# Designing a Minibinder against UPF0215 Protein MA_4269

The surface covered by the binder belongs to UPF0215 protein MA_4269 from *Methanosarcina acetivorans*. It combines the edge of a strand with one face of a helix, and arginines lie around its greasy centre. Every structure and every change in binding described here is computed, not measured in a laboratory.

Target sequence: MDLDFHIKPEIRVLGIDDSALLNEKVMIVGTVFRGGDWMDGVLRSEITRDGLDATEVISTMIKNSRHYAQLRIVMLDGVTYGGFNVVDIEELYRETGLPVIVVMRAYPDFEKIRAALRHFSDGELRWEIIKKAGKIEKLVTEKNGTPIYIQKAGIGLKSAEKIVRLTSIRSNIPEPLRVAHLIATGIIFGESRGRA

Starting binder sequence: SIKDKFYAFPFDYKDFIVNFFLILGKNLLLIISSKDGGILMVLYRIDEDGSLSFRDIYGENEELSEEELKKLAEEFLKKIMQ

In silico complex, binder last:
Amino acid sequence: MDLDFHIKPEIRVLGIDDSALLNEKVMIVGTVFRGGDWMDGVLRSEITRDGLDATEVISTMIKNSRHYAQLRIVMLDGVTYGGFNVVDIEELYRETGLPVIVVMRAYPDFEKIRAALRHFSDGELRWEIIKKAGKIEKLVTEKNGTPIYIQKAGIGLKSAEKIVRLTSIRSNIPEPLRVAHLIATGIIFGESRGRA
Amino acid sequence: SIKDKFYAFPFDYKDFIVNFFLILGKNLLLIISSKDGGILMVLYRIDEDGSLSFRDIYGENEELSEEELKKLAEEFLKKIMQ
């Protein structure tokens, strides 16, 4: 029997996205939502561009946050952060105790991913981590018909789909991920962009 | 409309760069960067009466009190509502 969560409309969900690859350190931004409408919190950390520290940094950021006890779900925008700093979603689930839902706008081009990984001496290690994210499931929302793709750890498919739909109130992308992306792309560190 | 938009407004304040993010018309996030790389993030909810309710903070800043931060956020809101 699959685990059925009692999914409250105000379920606490963390969405995580990364910034542009301008430096050797890449900022990651987390946003905490109740469902898809109410923003409760913000998290920040840094990972190494093309490093192997994303899983540990994300896990530490979550466990050290004041939101940890209330969080129920972690959402990721794909598994490749900061270039090819790949996230092991099984390890992230194991370390945090929180189910992980990976959301993607398009089916990954694994040929291009494998080709890019040949530039890394540990490319096979990174590829194995990508494969650990597991089966890619297609989810089509009736509203616009545009599919998204999900992977999961620590949660059943039906529960994952319910949570994705619950949090995707303005598009087919969950609000925690959409807002984290907008913050990460909108932040200017060491640059002046203001209107004087 | 402003309720459906995401706005980012960087500007200088004292020795800091301040970014205001208006999120979903009901959330105001301030991100304050110092020249030495320090970062402070403060999240407010905009209540139905237009007042700000504190929601979350990440980081620390010894030069900016909570009262000063809320005042800055209130001044920003007043400016964009004109």

On the target, the strand runs from Asp37 to Arg44 and the helical face from Val179 to Arg193. The 82-residue binder lays Phe21, Ile23, Leu29 and Ile31 against the helix, and Met41 and Leu43 along the strand. Around them, binder Asp4 pairs with target Arg170, and binder Asp56 with target Arg66. Each candidate below modifies the parent, the best design so far, and replaces it only if predicted to bind better.

## 1. Asn27 and Met41

The first candidate combines two swaps, asparagine 27 to valine and methionine 41 to valine. In the parent, Asn27 only grazes target Met39, while Met41 lies along target Val42, Leu43 and Arg44. The pair is predicted to impair binding severely, and the parent stays. The model no longer places the binder reliably, so no new contacts can be read. Valine's shorter side chain may cover less of the strand at position 41, though the swaps are not separated.

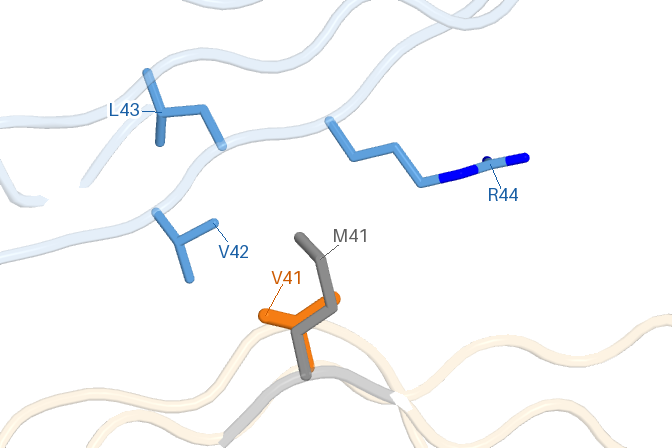
Methionine 41 to valine, with the old side chain gray, the new one orange and target Val42, Leu43 and Arg44 blue; the variant is laid onto the earlier design's pose. Dashes in these pictures mark polar contacts in a single prediction; the text goes by what most predictions agree on, which may be fewer bonds.

## 2. Ala8, Phe21, Leu29 and Met41

Four swaps come together: alanine 8 to arginine, phenylalanine 21 to aspartate, leucine 29 to methionine and methionine 41 to lysine. Ala8 sits at the fringe of target Gly186. Phe21 rests on Ile183, Gly186 and Ile187 of the helix, Leu29 on Ile183, and Met41 on the strand as before. Predicted affinity falls steeply, and the candidate is dropped. Its position on the target is uncertain. A likely factor is charge placed at positions 21 and 41, where the parent makes nonpolar contacts.

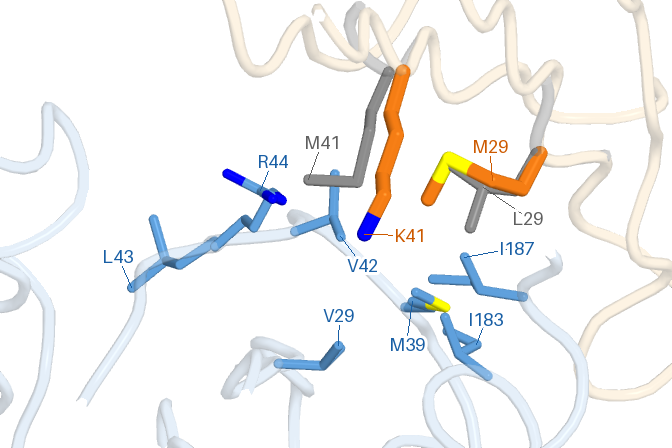
Methionine 41 to lysine and leucine 29 to methionine, near target Met39, Val42 and Ile183, with the variant laid onto the earlier design's pose.

## 3. Phe6, Asn19, Leu43 and Arg45

Here phenylalanine 6 becomes histidine, asparagine 19 tyrosine, leucine 43 glycine and arginine 45 threonine. Phe6 covers target Leu182 and Ile183, binder Leu43 covers Met39 and Gly41, and Arg45 lies over Trp38; Asn19 is peripheral, near Gly186. The model predicts a large loss of binding, so the parent is kept. No dependable arrangement emerges. Glycine at 43 has no side chain to cover Met39, which may contribute, but four swaps are mixed.

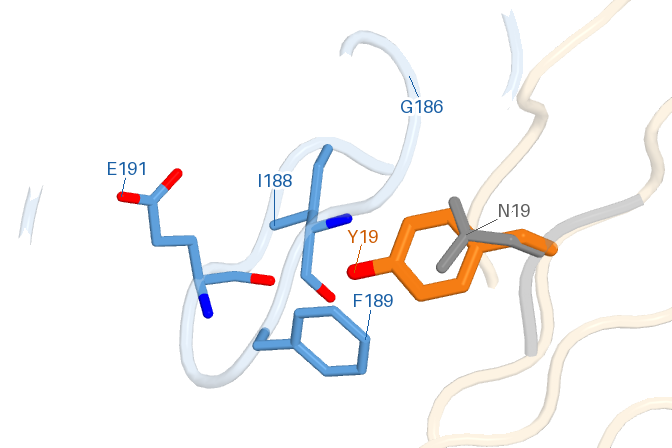
Asparagine 19 to tyrosine, near target Gly186, Ile188, Phe189 and Glu191, with the variant laid onto the earlier design's pose.

## 4. Pro10 and Tyr58

This candidate carries proline 10 to alanine and tyrosine 58 to tryptophan. Pro10 touches target Arg193. The side chain of Tyr58 hydrogen-bonds to the backbone of target Arg44 and also lies against that residue. Together the swaps are predicted to improve binding, and the candidate becomes the parent. Ala10 now meets Ile188, Trp58 keeps both interactions with Arg44, and the unchanged Asn19 gains contacts with Ile187 and Ile188, including a hydrogen bond to the latter's backbone. These gains along the helix may help, but neither swap can be credited alone.

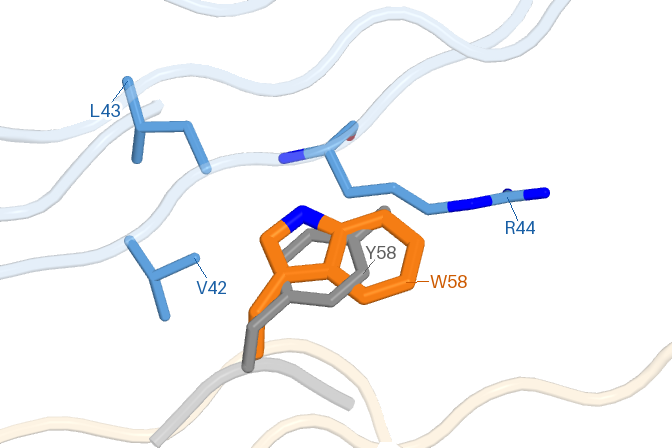
Tyrosine 58 to tryptophan, beside target Val42, Leu43 and Arg44.

## 5. Leu29, Ile39, Leu43 and Arg55

The swaps are leucine 29 to alanine, isoleucine 39 to valine, leucine 43 to glutamine and arginine 55 to lysine. Leu29 now bridges target Val42 and Ile183, Ile39 touches Arg44, and binder Leu43 covers Met39 and Gly41. Arg55 pairs with Asp40 and lies on Trp38, but sits close to the like-charged Arg34. Binding is predicted to be much weaker, and the parent is retained. The model gives no trustworthy placement. Alanine 29 and glutamine 43 both reduce nonpolar cover, a plausible but unisolated cause.

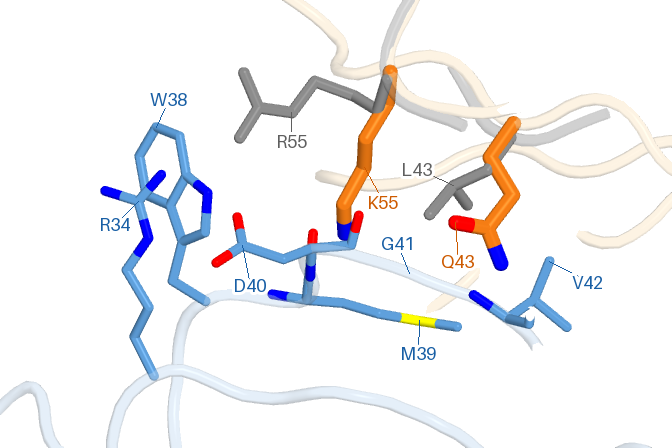
Arginine 55 to lysine and leucine 43 to glutamine, near target Arg34, Trp38, Met39 and Asp40, with the variant laid onto the earlier design's pose.

## 6. Ser33 and Ile39

Serine 33 to phenylalanine joins isoleucine 39 to alanine. Ser33 lies at the margin of target Phe189, and Ile39 rests on Arg44. The outcome is a steep predicted drop in affinity, and the parent remains. With the binder's position unresolved, the contacts cannot explain the result. Alanine's smaller surface at 39 is one possible factor.

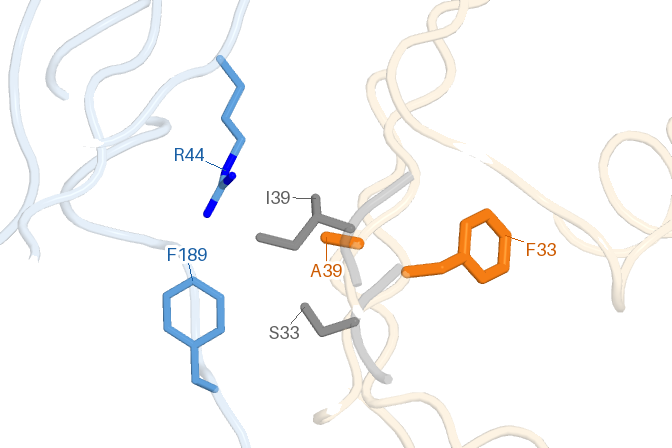
Isoleucine 39 to alanine and serine 33 to phenylalanine, near target Arg44 and Phe189, with the variant laid onto the earlier design's pose.

## 7. Asp12, Ile17, Phe21 and Leu43

The next four swaps are aspartate 12 to glutamate, isoleucine 17 to glutamine, phenylalanine 21 to methionine and leucine 43 to glutamine. Asp12 forms a salt bridge with target Arg193, and Ile17 skims the end of the helix from Ile188 to Arg193. Phe21 fills the area around Ile183, Gly186 and Ile187, and binder Leu43 covers Met39 and Gly41. Computed binding worsens greatly, leaving the parent in place. The interface cannot be read with confidence. Since glutamate keeps the charge at 12, the polar glutamines at 17 and 43 are likelier contributors.

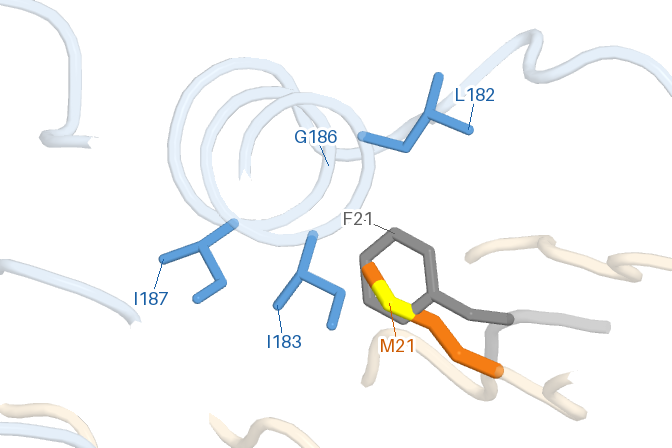
Phenylalanine 21 to methionine, beside target Leu182, Ile183, Gly186 and Ile187.

## 8. Leu29 and Ile31

Two conservative swaps, leucine 29 to isoleucine and isoleucine 31 to valine, alter the middle of the interface. Leu29 touches target Val42 and Ile183; Ile31 touches Ile187. The candidate is predicted to impair binding, and the parent stands. The binder shifts: Ile29 trades Val42 for Met39, Val31 holds Ile187, and Asn27 gains hydrogen bonds to the backbone of Asp37 and Met39. Meanwhile Ala10 and Asn19 lose their helix contacts, which may outweigh the gains.

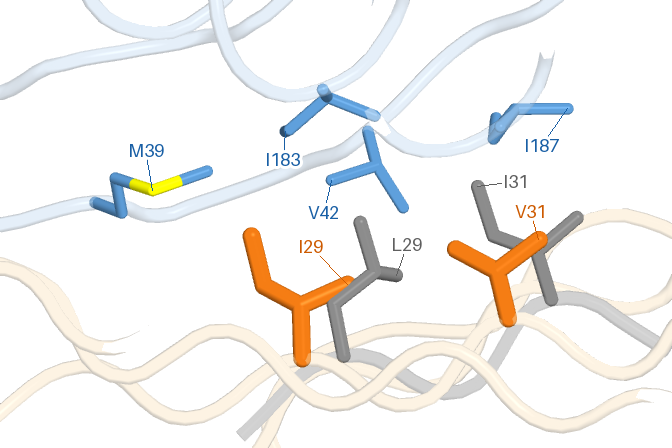
Leucine 29 to isoleucine and isoleucine 31 to valine, near target Met39, Val42, Ile183 and Ile187.

## 9. Leu24, Asn27, Arg45 and Arg55

Leucine 24 becomes proline, asparagine 27 serine, arginine 45 histidine and arginine 55 asparagine. Leu24 lies against target Phe33 and Arg170, Asn27 against Met39, and Arg45 against Trp38. Arg55 pairs with Asp40 yet remains near Arg34. Predicted affinity rises, and all four swaps pass into the new parent. Pro24 keeps Arg170, His45 keeps Trp38, and Ser27 only skirts Met39. Asn55 gives up the salt bridge but hydrogen-bonds to the backbone of Met39. Relief from the like charge of Arg34 may help, although the swaps are not tested apart.

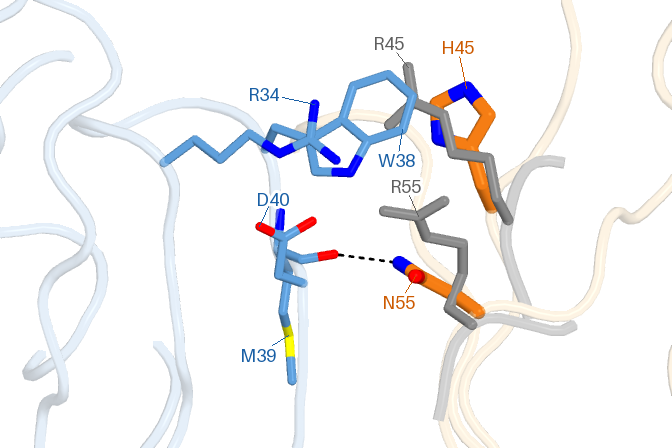
Arginine 55 to asparagine and arginine 45 to histidine, near target Arg34, Trp38, Met39 and Asp40.

## 10. Ile23, Leu29, His45 and Asn55

This candidate takes isoleucine 23 to valine, leucine 29 to alanine, histidine 45 to alanine and asparagine 55 to leucine. Ile23 touches target Met39 and Val179, Leu29 touches Val42 and Ile183, and His45 covers Trp38. Asn55 bonds to the backbone of Met39 and lies on Asp40. A large loss of binding is predicted, and the parent is unchanged. The predicted placement is unreliable. Leucine 55 cannot form the side-chain hydrogen bond made by asparagine, one probable cost among several.

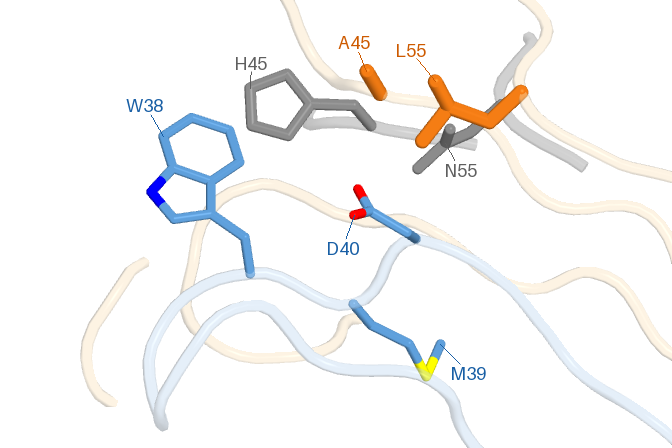
Asparagine 55 to leucine and histidine 45 to alanine, near target Trp38, Met39 and Asp40.

## 11. Leu43 and Asn55

Leucine 43 to phenylalanine is paired with asparagine 55 to glutamate. Binder Leu43 covers target Met39 and Gly41, while Asn55 bonds to the backbone of Met39 beside Asp40. The model expects far poorer binding, and the parent holds. It does not settle on a clear interface. Glutamate would bring negative charge near Asp40, a plausible penalty, but phenylalanine 43 may matter too.

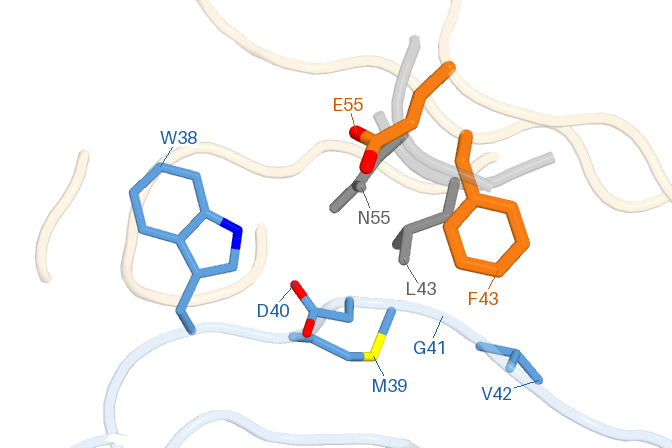
Leucine 43 to phenylalanine and asparagine 55 to glutamate, near target Trp38, Met39, Asp40, Gly41 and Val42.

## 12. Asp12 and Leu29

The swaps are aspartate 12 to tyrosine and leucine 29 to phenylalanine. Asp12 pairs with target Arg193; Leu29 lies between Val42 and Ile183. Together they are predicted to impair binding strongly, so the parent survives. Phe29 retains both neighbours, but Tyr12 only brushes Gly194, and the side chain of Asp56 loses its hydrogen bond to the backbone of Val42. Loss of the charge pair with Arg193 is a reasonable partial explanation.

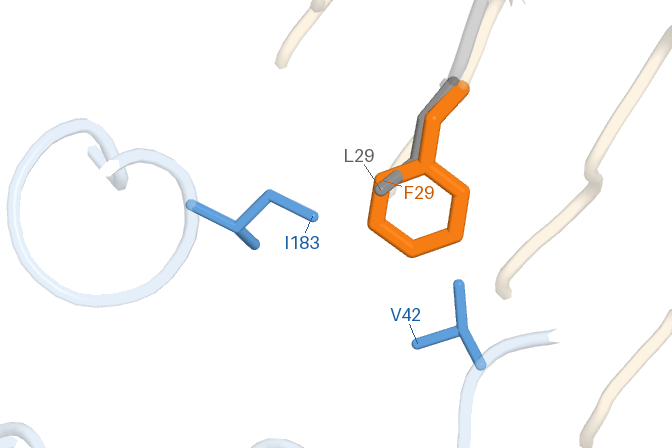
Leucine 29 to phenylalanine, beside target Val42 and Ile183.

## 13. Gly38 and Trp58

Glycine 38 to lysine accompanies tryptophan 58 to aspartate. Gly38 has no lasting contact with the target. Trp58 lies on target Leu43 and Arg44 and hydrogen-bonds to the latter's backbone. Binding is predicted to improve, and both swaps are carried forward in a new parent. Lys38 still finds no partner, and Asp58 merely approaches Val42 and Arg44. Negative charge near Arg44 may be favourable, but the sparse contacts do not fully explain the gain.

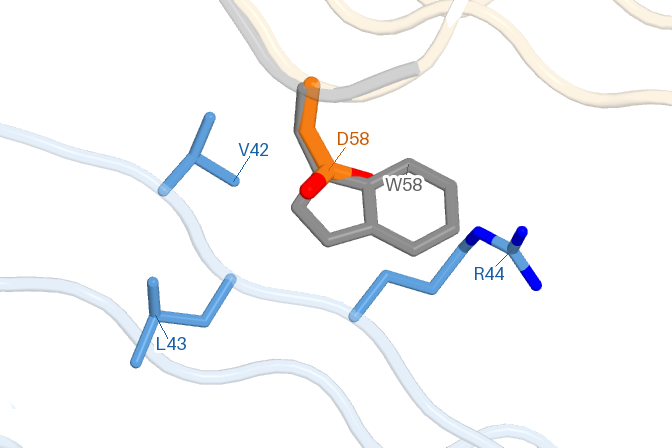
Tryptophan 58 to aspartate, beside target Val42, Leu43 and Arg44.

## 14. Phe6, Phe11, Ile23 and Ile31

Phenylalanine 6 changes to leucine, phenylalanine 11 to valine, isoleucine 23 to arginine and isoleucine 31 to tyrosine. Phe6 covers target Leu182, Phe11 lies at the edge of Arg193, Ile23 meets Met39 and Val179, and Ile31 meets Ile187. Predicted affinity falls heavily, and the parent is kept. Leu6 and Val11 preserve their contacts, and Tyr31 reaches Met27 and Arg44 as well as Ile187. Arg23 pairs with Asp37 but leaves Met39 and Val179 and nears Arg170, whose like charge may offset that pairing.

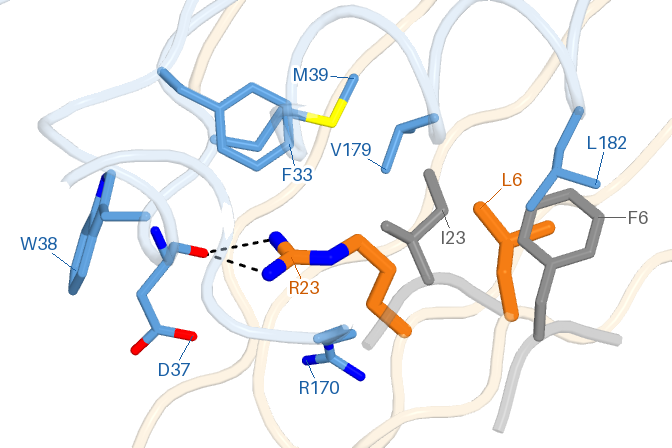
Isoleucine 23 to arginine and phenylalanine 6 to leucine, near target Asp37, Met39, Arg170, Val179 and Leu182.

## 15. Gly25 and Ser33

Here glycine 25 becomes asparagine and serine 33 becomes aspartate. Gly25 skims target Asp37 and Arg170, and Ser33 skims Phe189. The result is a predicted decline in binding, and the parent remains. Yet Asn25 gains hydrogen bonds to Arg170 and to the backbone of Gly36 and Asp37, while Asp33 bonds to the backbone of Gly190. The contacts alone do not explain the decline.

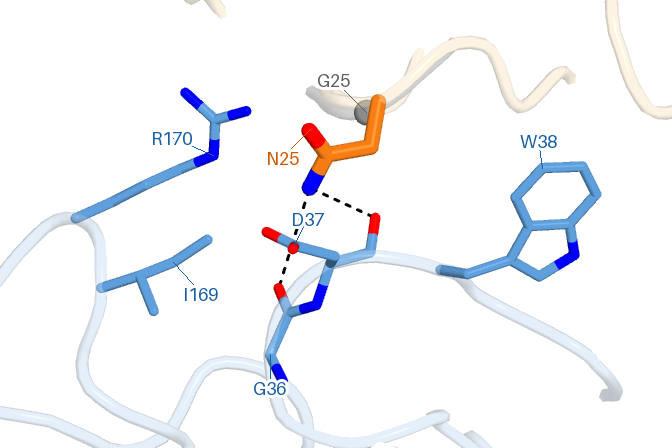
Glycine 25 to asparagine, near target Gly36, Asp37, Trp38, Ile169 and Arg170.

## 16. Asp4, Phe6, Asn19 and Gly25

The swaps are aspartate 4 to glutamate, phenylalanine 6 to serine, asparagine 19 to histidine and glycine 25 to alanine. Asp4 pairs with target Arg170, Phe6 covers Leu182, Asn19 binds along Ile187 and Ile188, and Gly25 sits near Asp37 and Arg170. The set is predicted to impair binding, and the parent stays. Glu4 preserves the salt bridge, His19 bonds to the backbone of Ile187 instead of Ile188, and Ala25 touches Asp37 and Trp38. Ser6 has little hold on Leu182; its small, polar side chain may be part of the cost.

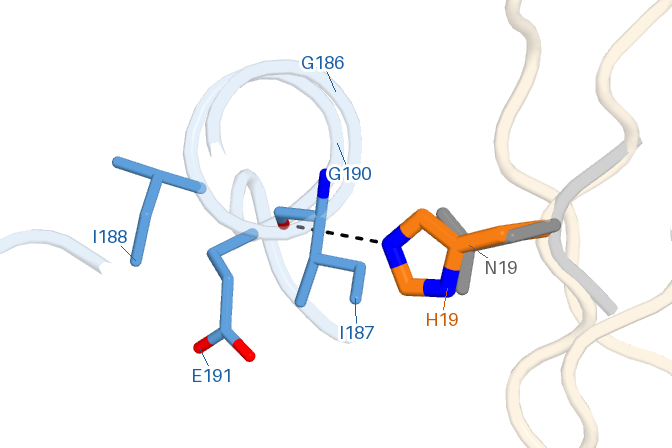
Asparagine 19 to histidine, near target Gly186, Ile187, Ile188, Gly190 and Glu191.

## 17. Ile17, Leu29, Ser33 and Leu43

Isoleucine 17 goes to threonine, leucine 29 to lysine, serine 33 to glutamate and leucine 43 to phenylalanine. Ile17 touches target Gly190 and Arg193, Leu29 touches Val42 and Ile183, Ser33 grazes Phe189, and binder Leu43 covers Met39 and Gly41. Computed affinity drops sharply, and the parent persists. The binder adopts another pose: Lys29 bonds to the backbone of Gly97, Glu33 to that of Ile155, and Phe43 lies on Arg72. Charged lysine at 29 suits the original nonpolar site poorly, which may favour the move.

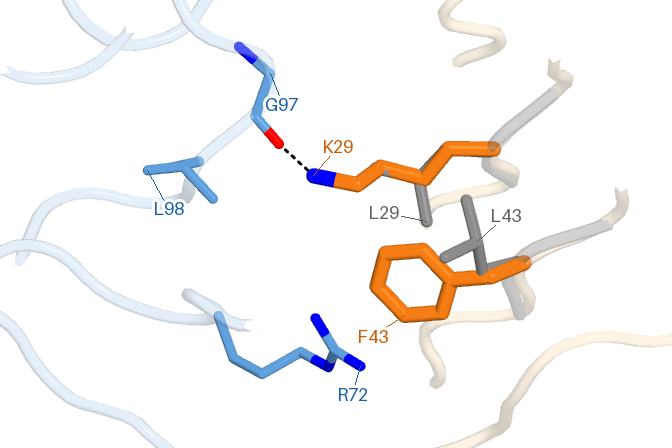
Leucine 43 to phenylalanine and leucine 29 to lysine, near target Arg72, Gly97 and Leu98, with the old binder laid onto the new pose.

## 18. Ile23, Ile39, Leu43 and Asp58

This candidate has isoleucine 23 to tyrosine, isoleucine 39 to asparagine, leucine 43 to lysine and aspartate 58 to glutamate. Ile23 contacts target Met39 and Val179, Ile39 contacts Arg44 and Phe189, binder Leu43 contacts Met39 and Gly41, and Asp58 lies near Val42 and Arg44. Binding is predicted to deteriorate markedly, and the parent is not replaced. The model offers no secure placement. Polar asparagine and charged lysine replace nonpolar side chains, a likely but unseparated cause.

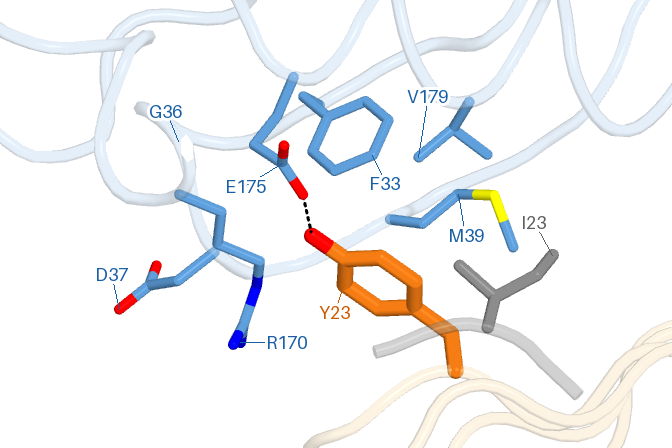
Isoleucine 23 to tyrosine, near target Asp37, Met39, Arg170, Glu175 and Val179.

## The resulting design

The best design is candidate 13, which retains the swaps from candidates 4 and 9, except that position 58 is now aspartate. It is predicted to bind far better than the starting design.

Final binder sequence: SIKDKFYAFAFDYKDFIVNFFLIPGKSLLLIISSKDGKILMVLYHIDEDGSLSFNDIDGENEELSEEELKKLAEEFLKKIMQ

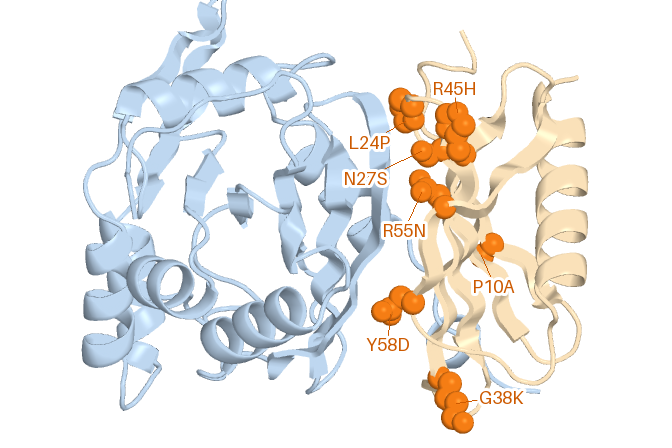
The whole final complex, with the target pale blue, the binder pale orange and the side chains that differ from the start shown as orange spheres.

## What this target wants from a binder

The predictions favour a nonpolar core. Phe21, Ile23, Leu29 and Ile31 serve the helix, with Leu29 also reaching Val42, while Met41 and Leu43 cover the strand. Every replacement tried at these positions belongs to a candidate predicted to be worse, including conservative ones, so size and shape may matter as well as greasiness. Because swaps came in groups, no single position is proven decisive. Phe6 and Ile39 are also best left nonpolar on present evidence.

Around that core, acidic side chains suit the arginines: Asp4 faces Arg170, Asp12 faces Arg193, and Asp56 faces Arg66. Asp56 was never varied, so its importance is inferred from contacts alone. At position 55, asparagine is the only replacement found in an improved candidate; lysine, leucine and glutamate all appear in much weaker ones. Histidine at 45 keeps contact with Trp38, and aspartate at 58 is compatible with nearby Arg44.

The predictions advise against charge or lost bulk in the nonpolar core, and against positive charge close to Arg34 or Arg170. They also caution against counting contacts: asparagine 25 and aspartate 33 add several, yet their candidate is predicted to bind less well.